Q: What surface of the target does this binder cover? The target is a STAS-like domain-containing protein from Anaerobutyricum hallii, and the binder is a 90-residue minibinder.

Target: MTTIKVNEFLETAFDMEYAEILKEKIMPYIESDKHVLLDFKGVEHFTPLFFNTSLCSILFDIGKEKYDNLITVFNLPDYAKDSYNECYEDTIDNHFEGLNKYELRELGYKLLNIDEEDN

Starting binder: SEEEIQKAIDNIIIEEQAVEIHEIIQDIDQVKKEAPELTPEERQERAEEILEKINEVLDVLATLPPKNPNVRFLYWRAKKLIKQLPKLVQ

A: A mostly helical one. The binder's first helix lies against target M16 and L49, its second follows the target from K101 to I114, and its third spans both patches and reaches the acidic target residues E86 and D90. Every structure and binding effect here is computed, not measured. Each step mutates the reference, meaning the best binder so far.

Q: What's the binding verdict on L38->M/N70->I/Y75->L/P86->E?

A: Unfavorable: predicted binding is much weaker. In the reference, binder N70 hydrogen-bonds to target N52 and T53, Y75 rests on target L99, N100 and L104, and P86 touches target L111. Isoleucine cannot make those side-chain hydrogen bonds, but the variant has no reliable placement, and no single mutation can be blamed.

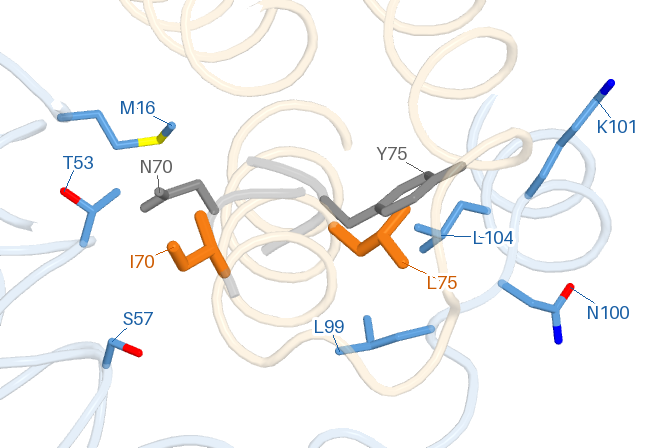
Binder N70->I/Y75->L near target M16, T53, L99 and L104, with old side chains gray, new ones orange and target residues blue. Only one of the repeated predictions is pictured each time, with dashes for its possible hydrogen bonds; the text counts only contacts that most of the models share.

Q: Is N70->R/R72->Q/Y75->Q bad news for binding?

A: Yes, modelled binding suffers badly. Binder N70 and Y75 change again, along with R72, which leans on target F60. The new contacts are uncertain, though arginine may be too long for the asparagine's site, and glutamine lacks tyrosine's broad ring.

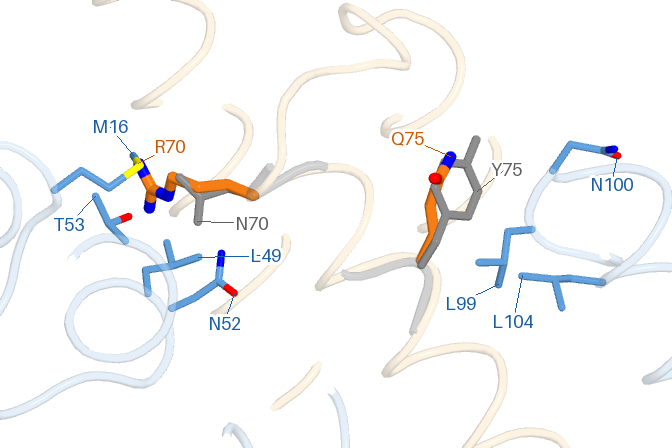
Binder Y75->Q/N70->R, laid onto the reference pose, near target N52, T53, L99 and L104.

Q: If we make D59->Y, do we lose affinity?

A: Yes, predicted affinity falls. Binder D59, on the second helix, forms salt bridges with target K101 and R105. The variant cannot be placed with confidence, but removing a negative charge beside these basic residues is the likely cost.

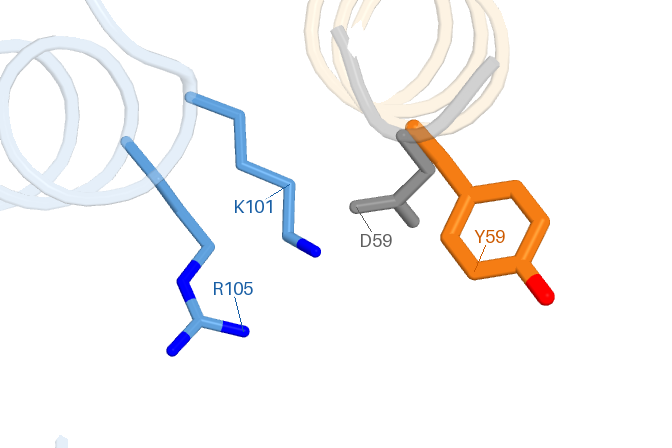
Binder D59->Y with target K101 and R105.

Q: True or false: the L51->D variant binds less tightly than the reference.

A: True, it is predicted to bind far less tightly. Binder L51, in the middle of the second helix, nestles against target G108, Y109 and L112. No dependable complex emerges with aspartate, presumably because burying a charge in this nonpolar patch is expensive.

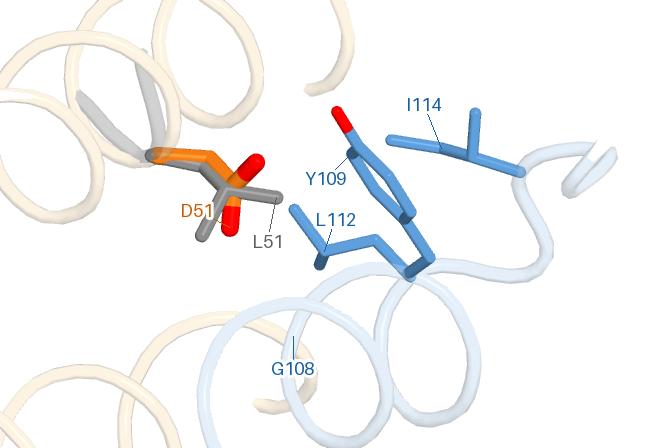
Binder L51->D, laid onto the reference pose, with target G108, Y109 and L112.

Q: Is D27->E/Q30->E/K79->R neutral as far as binding goes?

A: Yes, neutral in the predictions, so the reference stays. Binder positions 27 and 30 make no lasting target contact before or after. At 79, arginine lies on target L99 and L104 as lysine does, suggesting that either long side chain can cover these leucines.

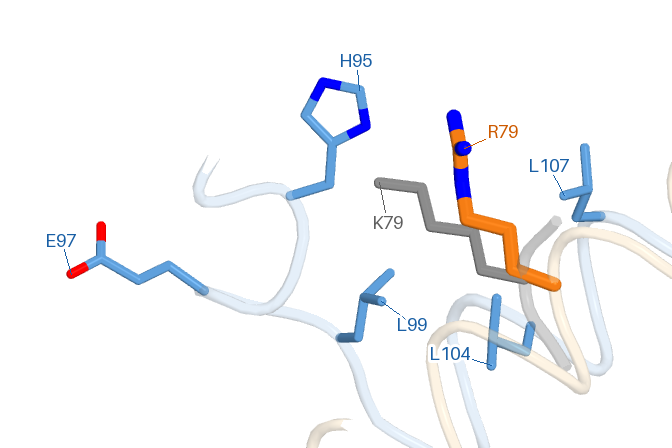
Binder K79->R near target E97, L99 and L104.

Q: Could you say whether A18->L/Q44->H/L58->R/D59->Y favors binding?

A: It is computed to be unfavorable. Binder A18 touches target L49, Q44 hydrogen-bonds to the backbone of target L112, and L58 meets target K101 and L104. The new arrangement is unclear. Adding arginine while removing D59 probably suits this basic patch poorly, though D59->Y is already a setback alone.

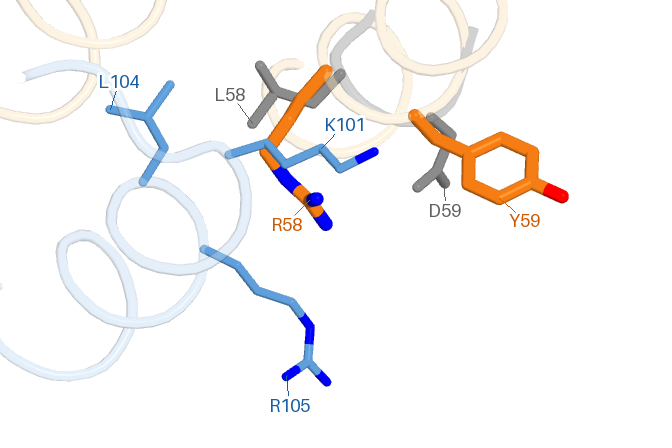
Binder L58->R/D59->Y with target K101, L104 and R105.

Q: What's the verdict on W76->Y?

A: Indifferent: no real change in predicted binding, and it is not kept. Binder W76, on the third helix, touches target F60, D90, T91, N94 and L99. Tyrosine retains only D90 and L99, and binder E15 ends up near the like-charged target D15. A smaller aromatic seems tolerated, though the contacts don't explain why.

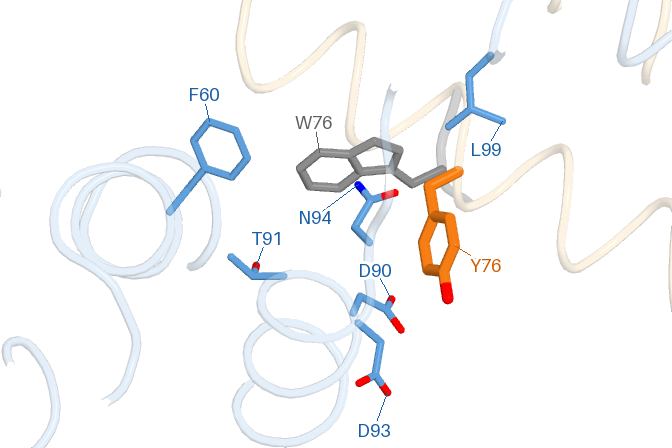
Binder W76->Y among target F60, D90, T91, N94 and L99.

Q: Is E48->A/A62->Q/N70->S/R72->I bad news?

A: Yes, binding is expected to suffer. Binder E48, A62 and R72 sit against target I114, K101 and F60 respectively, while binder N70 supplies hydrogen bonds. Serine may be too short to preserve those, but without a trustworthy structure the cause stays open.

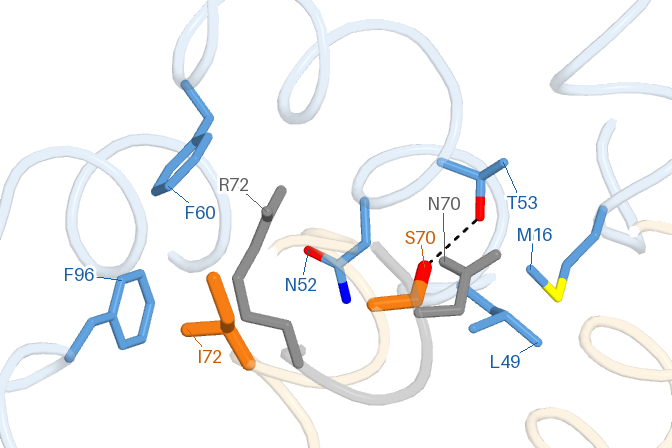
Binder N70->S/R72->I near target L49, N52, T53 and F60.

Q: Do we lose affinity with R77->Y?

A: Yes, computed affinity drops. Binder R77 forms a salt bridge with target E86, whereas tyrosine finds no stable partner. Binder I14 and A18 also leave target L49, and binder N70 loses its hydrogen bond to target N52. The charge pair may help seat the neighboring interface.

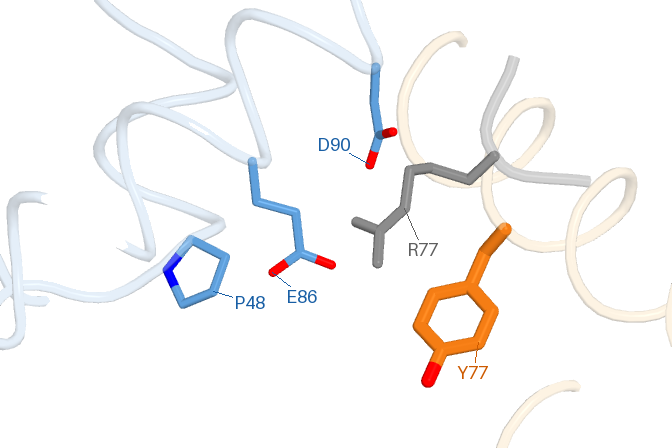
Binder R77->Y with target P48, E86 and D90.

Q: True or false: E48->Q loosens binding.

A: False; modelled binding is roughly equal, and the starting design remains the reference. Glutamate and glutamine at this second-helix position both rest on target I114, so the contact appears not to need the charge.

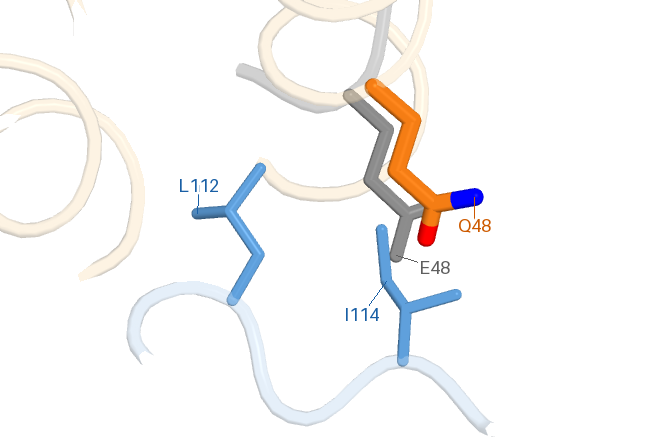
Binder E48->Q with target L112 and I114.

Q: Is Q44->A/L51->I/L58->F a neutral change?

A: No, it is predicted to be very detrimental. All three sit on the binder's second helix. Alanine cannot reproduce the hydrogen bond to target L112, isoleucine branches closer to the backbone beside target G108, and phenylalanine adds bulk near target L104. Shape may matter as well as greasiness, but the pose is unresolved and the effects cannot be separated.

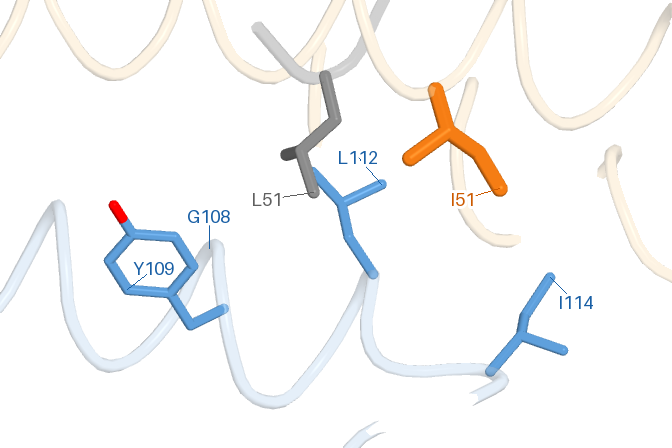
Binder L51->I with target G108, Y109 and L112.

Q: Would K7->E/A62->E/Y75->L/R77->L be favorable?

A: No, strongly unfavorable for predicted binding, with no settled pose. The binder gives up the Y75 ring and the R77 charge that pairs with target E86. Binder K7 only grazes target E20, but glutamate there could repel it. Any of these might contribute.

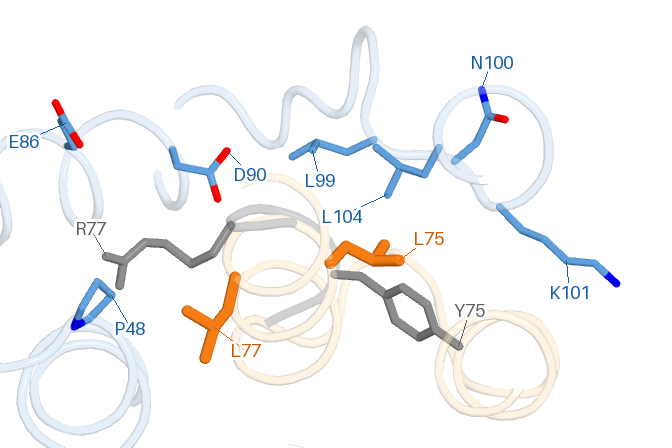
Binder Y75->L/R77->L near target E86, D90, L99 and L104.

Q: What's the binding verdict on L58->Y/F73->Y/I82->P?

A: Unfavorable: weaker binding in the model. Binder position 58 keeps target L104 but loses K101, and 73 keeps target P48, L49 and N52 but loses C87. Binder I82 sits on target L104 and L107, whereas proline merely brushes target G108 and L111. Other contacts go too, including the bridge from binder K80 to target D90. Proline may distort the third helix, though its effect is not isolated.

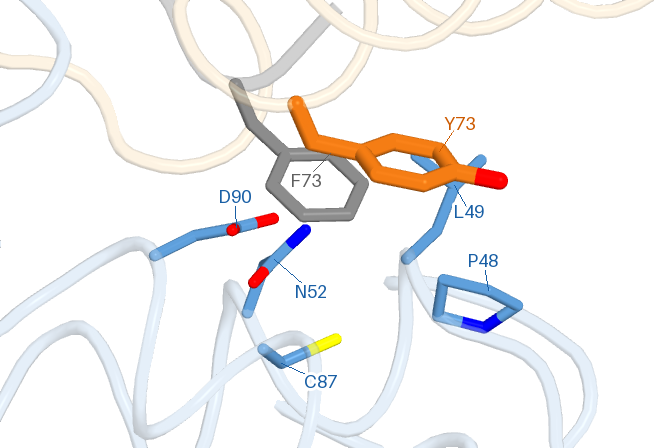
Binder F73->Y among target P48, L49, N52 and C87.

Q: Is I25->T/E37->S/Q44->R/K87->Q bad news for binding?

A: No, good news: predicted binding rises, and this becomes the reference. Binder R44 keeps glutamine's hydrogen bond to the backbone of target L112, and the other three positions have no persistent target contact before or after. Binder E15 gains a hydrogen bond to the backbone of target M16, while binder R72 leaves target F60. These shifts don't clearly explain the gain.

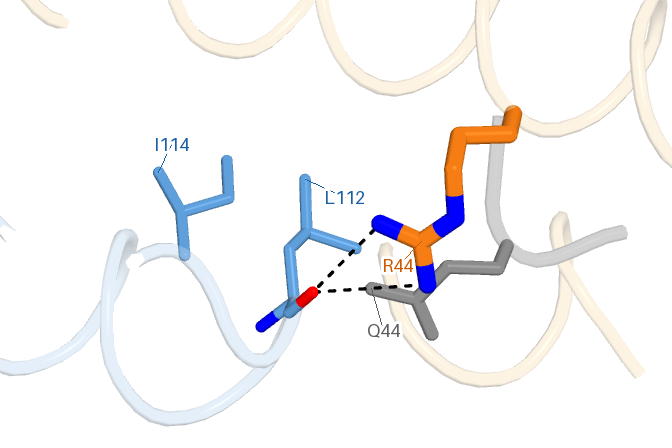
Binder Q44->R with target L112 and I114.

Q: If we make N11->E/N70->T/Y75->L, do we lose affinity?

A: Yes, expected affinity falls sharply. In the new reference, binder N11 touches target M16, N70 hydrogen-bonds to target N52, and Y75 covers target L99, N100, K101 and L104. The variant's contacts are uncertain. Every step replacing Y75 so far fares very poorly, which suggests its ring matters, but other mutations always accompany it.

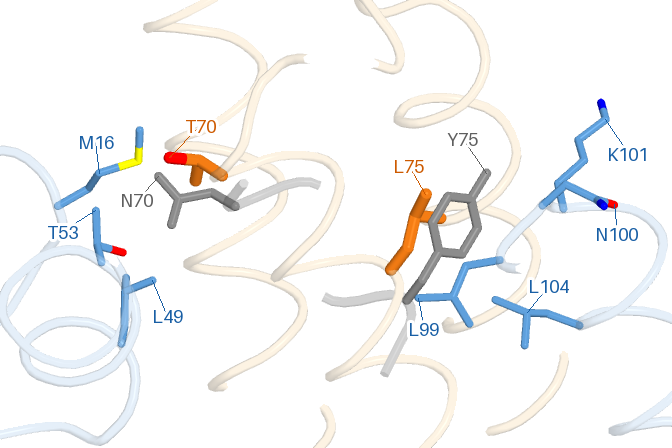
Binder N70->T/Y75->L near target L49, T53, L99 and L104.

Q: True or false: N70->T alone binds less tightly than the reference.

A: True, according to the prediction. Threonine still touches target L49 and adds M16, but hydrogen-bonds to target T53 instead of N52. The backbone of binder P69 picks up N52, yet binder I14 and A18 lose target L49, and binder E15 loses its bond to target M16. The branched side chain may unsettle the first helix's fit. The previous step's loss is larger, implicating N11->E, Y75->L or both.

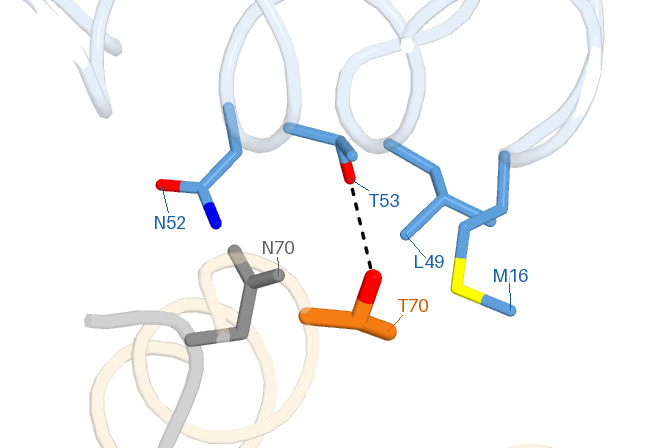
Binder N70->T with target M16, L49, N52 and T53.

Q: Is R44->M/R72->M/K79->P/I82->M neutral?

A: No, it is highly detrimental to computed binding. Binder K79 and I82 both lie against target L104 and L107, R72 now touches target F96, and R44 bonds to target L112. Methionine cannot replace that bond, and a mid-helix proline could disrupt the third helix. With no credible pose, both remain inferences.

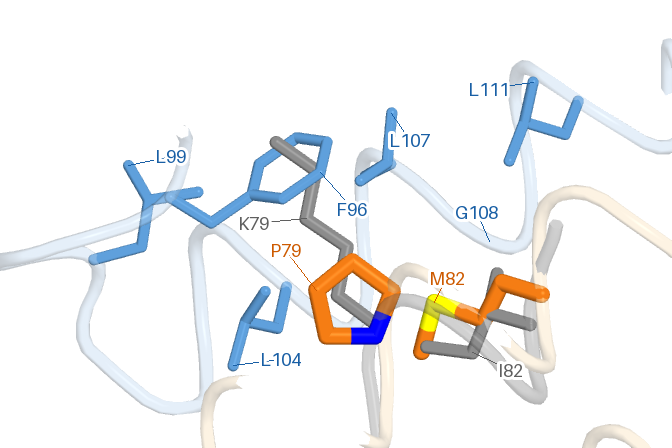
Binder I82->M/K79->P near target L99, L104, L107 and L111.

Q: Could you say whether K67->D is favorable?

A: Yes, it is predicted to be favorable, and it is carried forward. This binder loop position holds no steady target contact with either residue. Elsewhere, binder K7 gains a salt bridge to target E20, the backbone of binder P69 bonds to target N52, and binder R72 returns to target F60. Binder E15 loses its bond to target M16, and binder W76 loses a hydrogen bond to target D90 and contact with target H95. The benefit seems indirect, perhaps through how the loop positions the third helix.

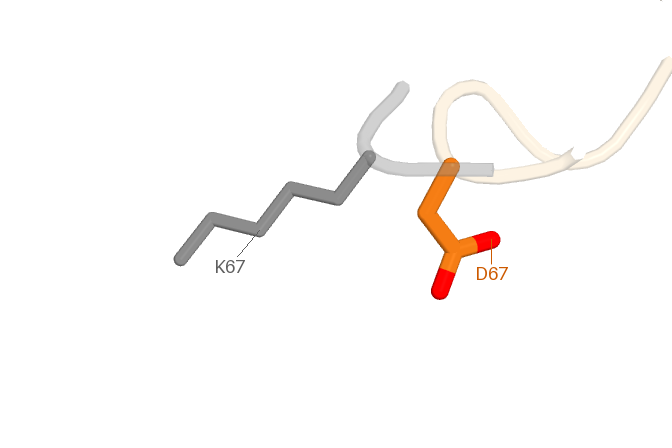
Binder K67->D, with no target residue close enough to be drawn.

Q: What's the verdict on Q17->M/V19->A/A78->S?

A: Favorable: stronger predicted binding, so all three are kept. Binder positions 17 and 19, on the first helix, make no sustained target contact before or after. At 78, serine just brushes target L104, where alanine has no regular partner. So faint a contact does not explain the improvement.

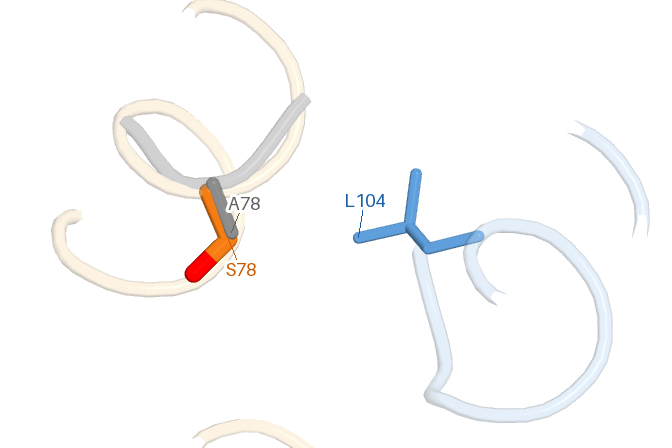
Binder A78->S with target L104.

Q: Which design is best overall?

A: The one that step produces: SEEEIQKAIDNIIIEEMAAEIHEITQDIDQVKKEAPSLTPEERRERAEEILEKINEVLDVLATLPPDNPNVRFLYWRSKKLIKQLPQLVQ

It carries Q17->M/V19->A/I25->T/E37->S/Q44->R/K67->D/A78->S/K87->Q. It is predicted to bind far better than the start, and its interface is modelled with confidence.

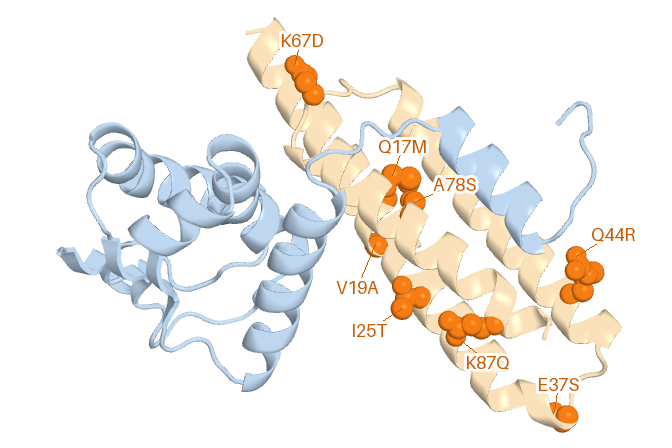
The whole final complex, with the target pale blue, the binder pale orange and side chains that differ from the start as orange spheres.

Q: What does this target want from a binder?

A: The predictions favor well-fitted nonpolar side chains along target L104 to L112, supplied by binder L51, L58, I82 and L85, with the clearest evidence for L51. Binder I14 and A18 cover target L49. Aromatics sit at binder 73, 75 and 76, where tyrosine can replace the tryptophan.

They also favor complementary polar groups: an acid at binder 59 facing target K101 and R105, bases at binder 77 and 80 facing target E86 and D90, and asparagine at binder 70 for target N52 and T53. Glutamine or arginine at binder 44 can reach the target backbone, while binder 48 and 79 accept conservative swaps.

They disfavor aspartate at binder 51, threonine at 70, and trading the charge at 59 or 77 for tyrosine. Less certainly, they disfavor replacing Y75 or putting proline at 79 or 82. The predicted gains come from steps that preserve this interface chemistry and mostly change residues outside it.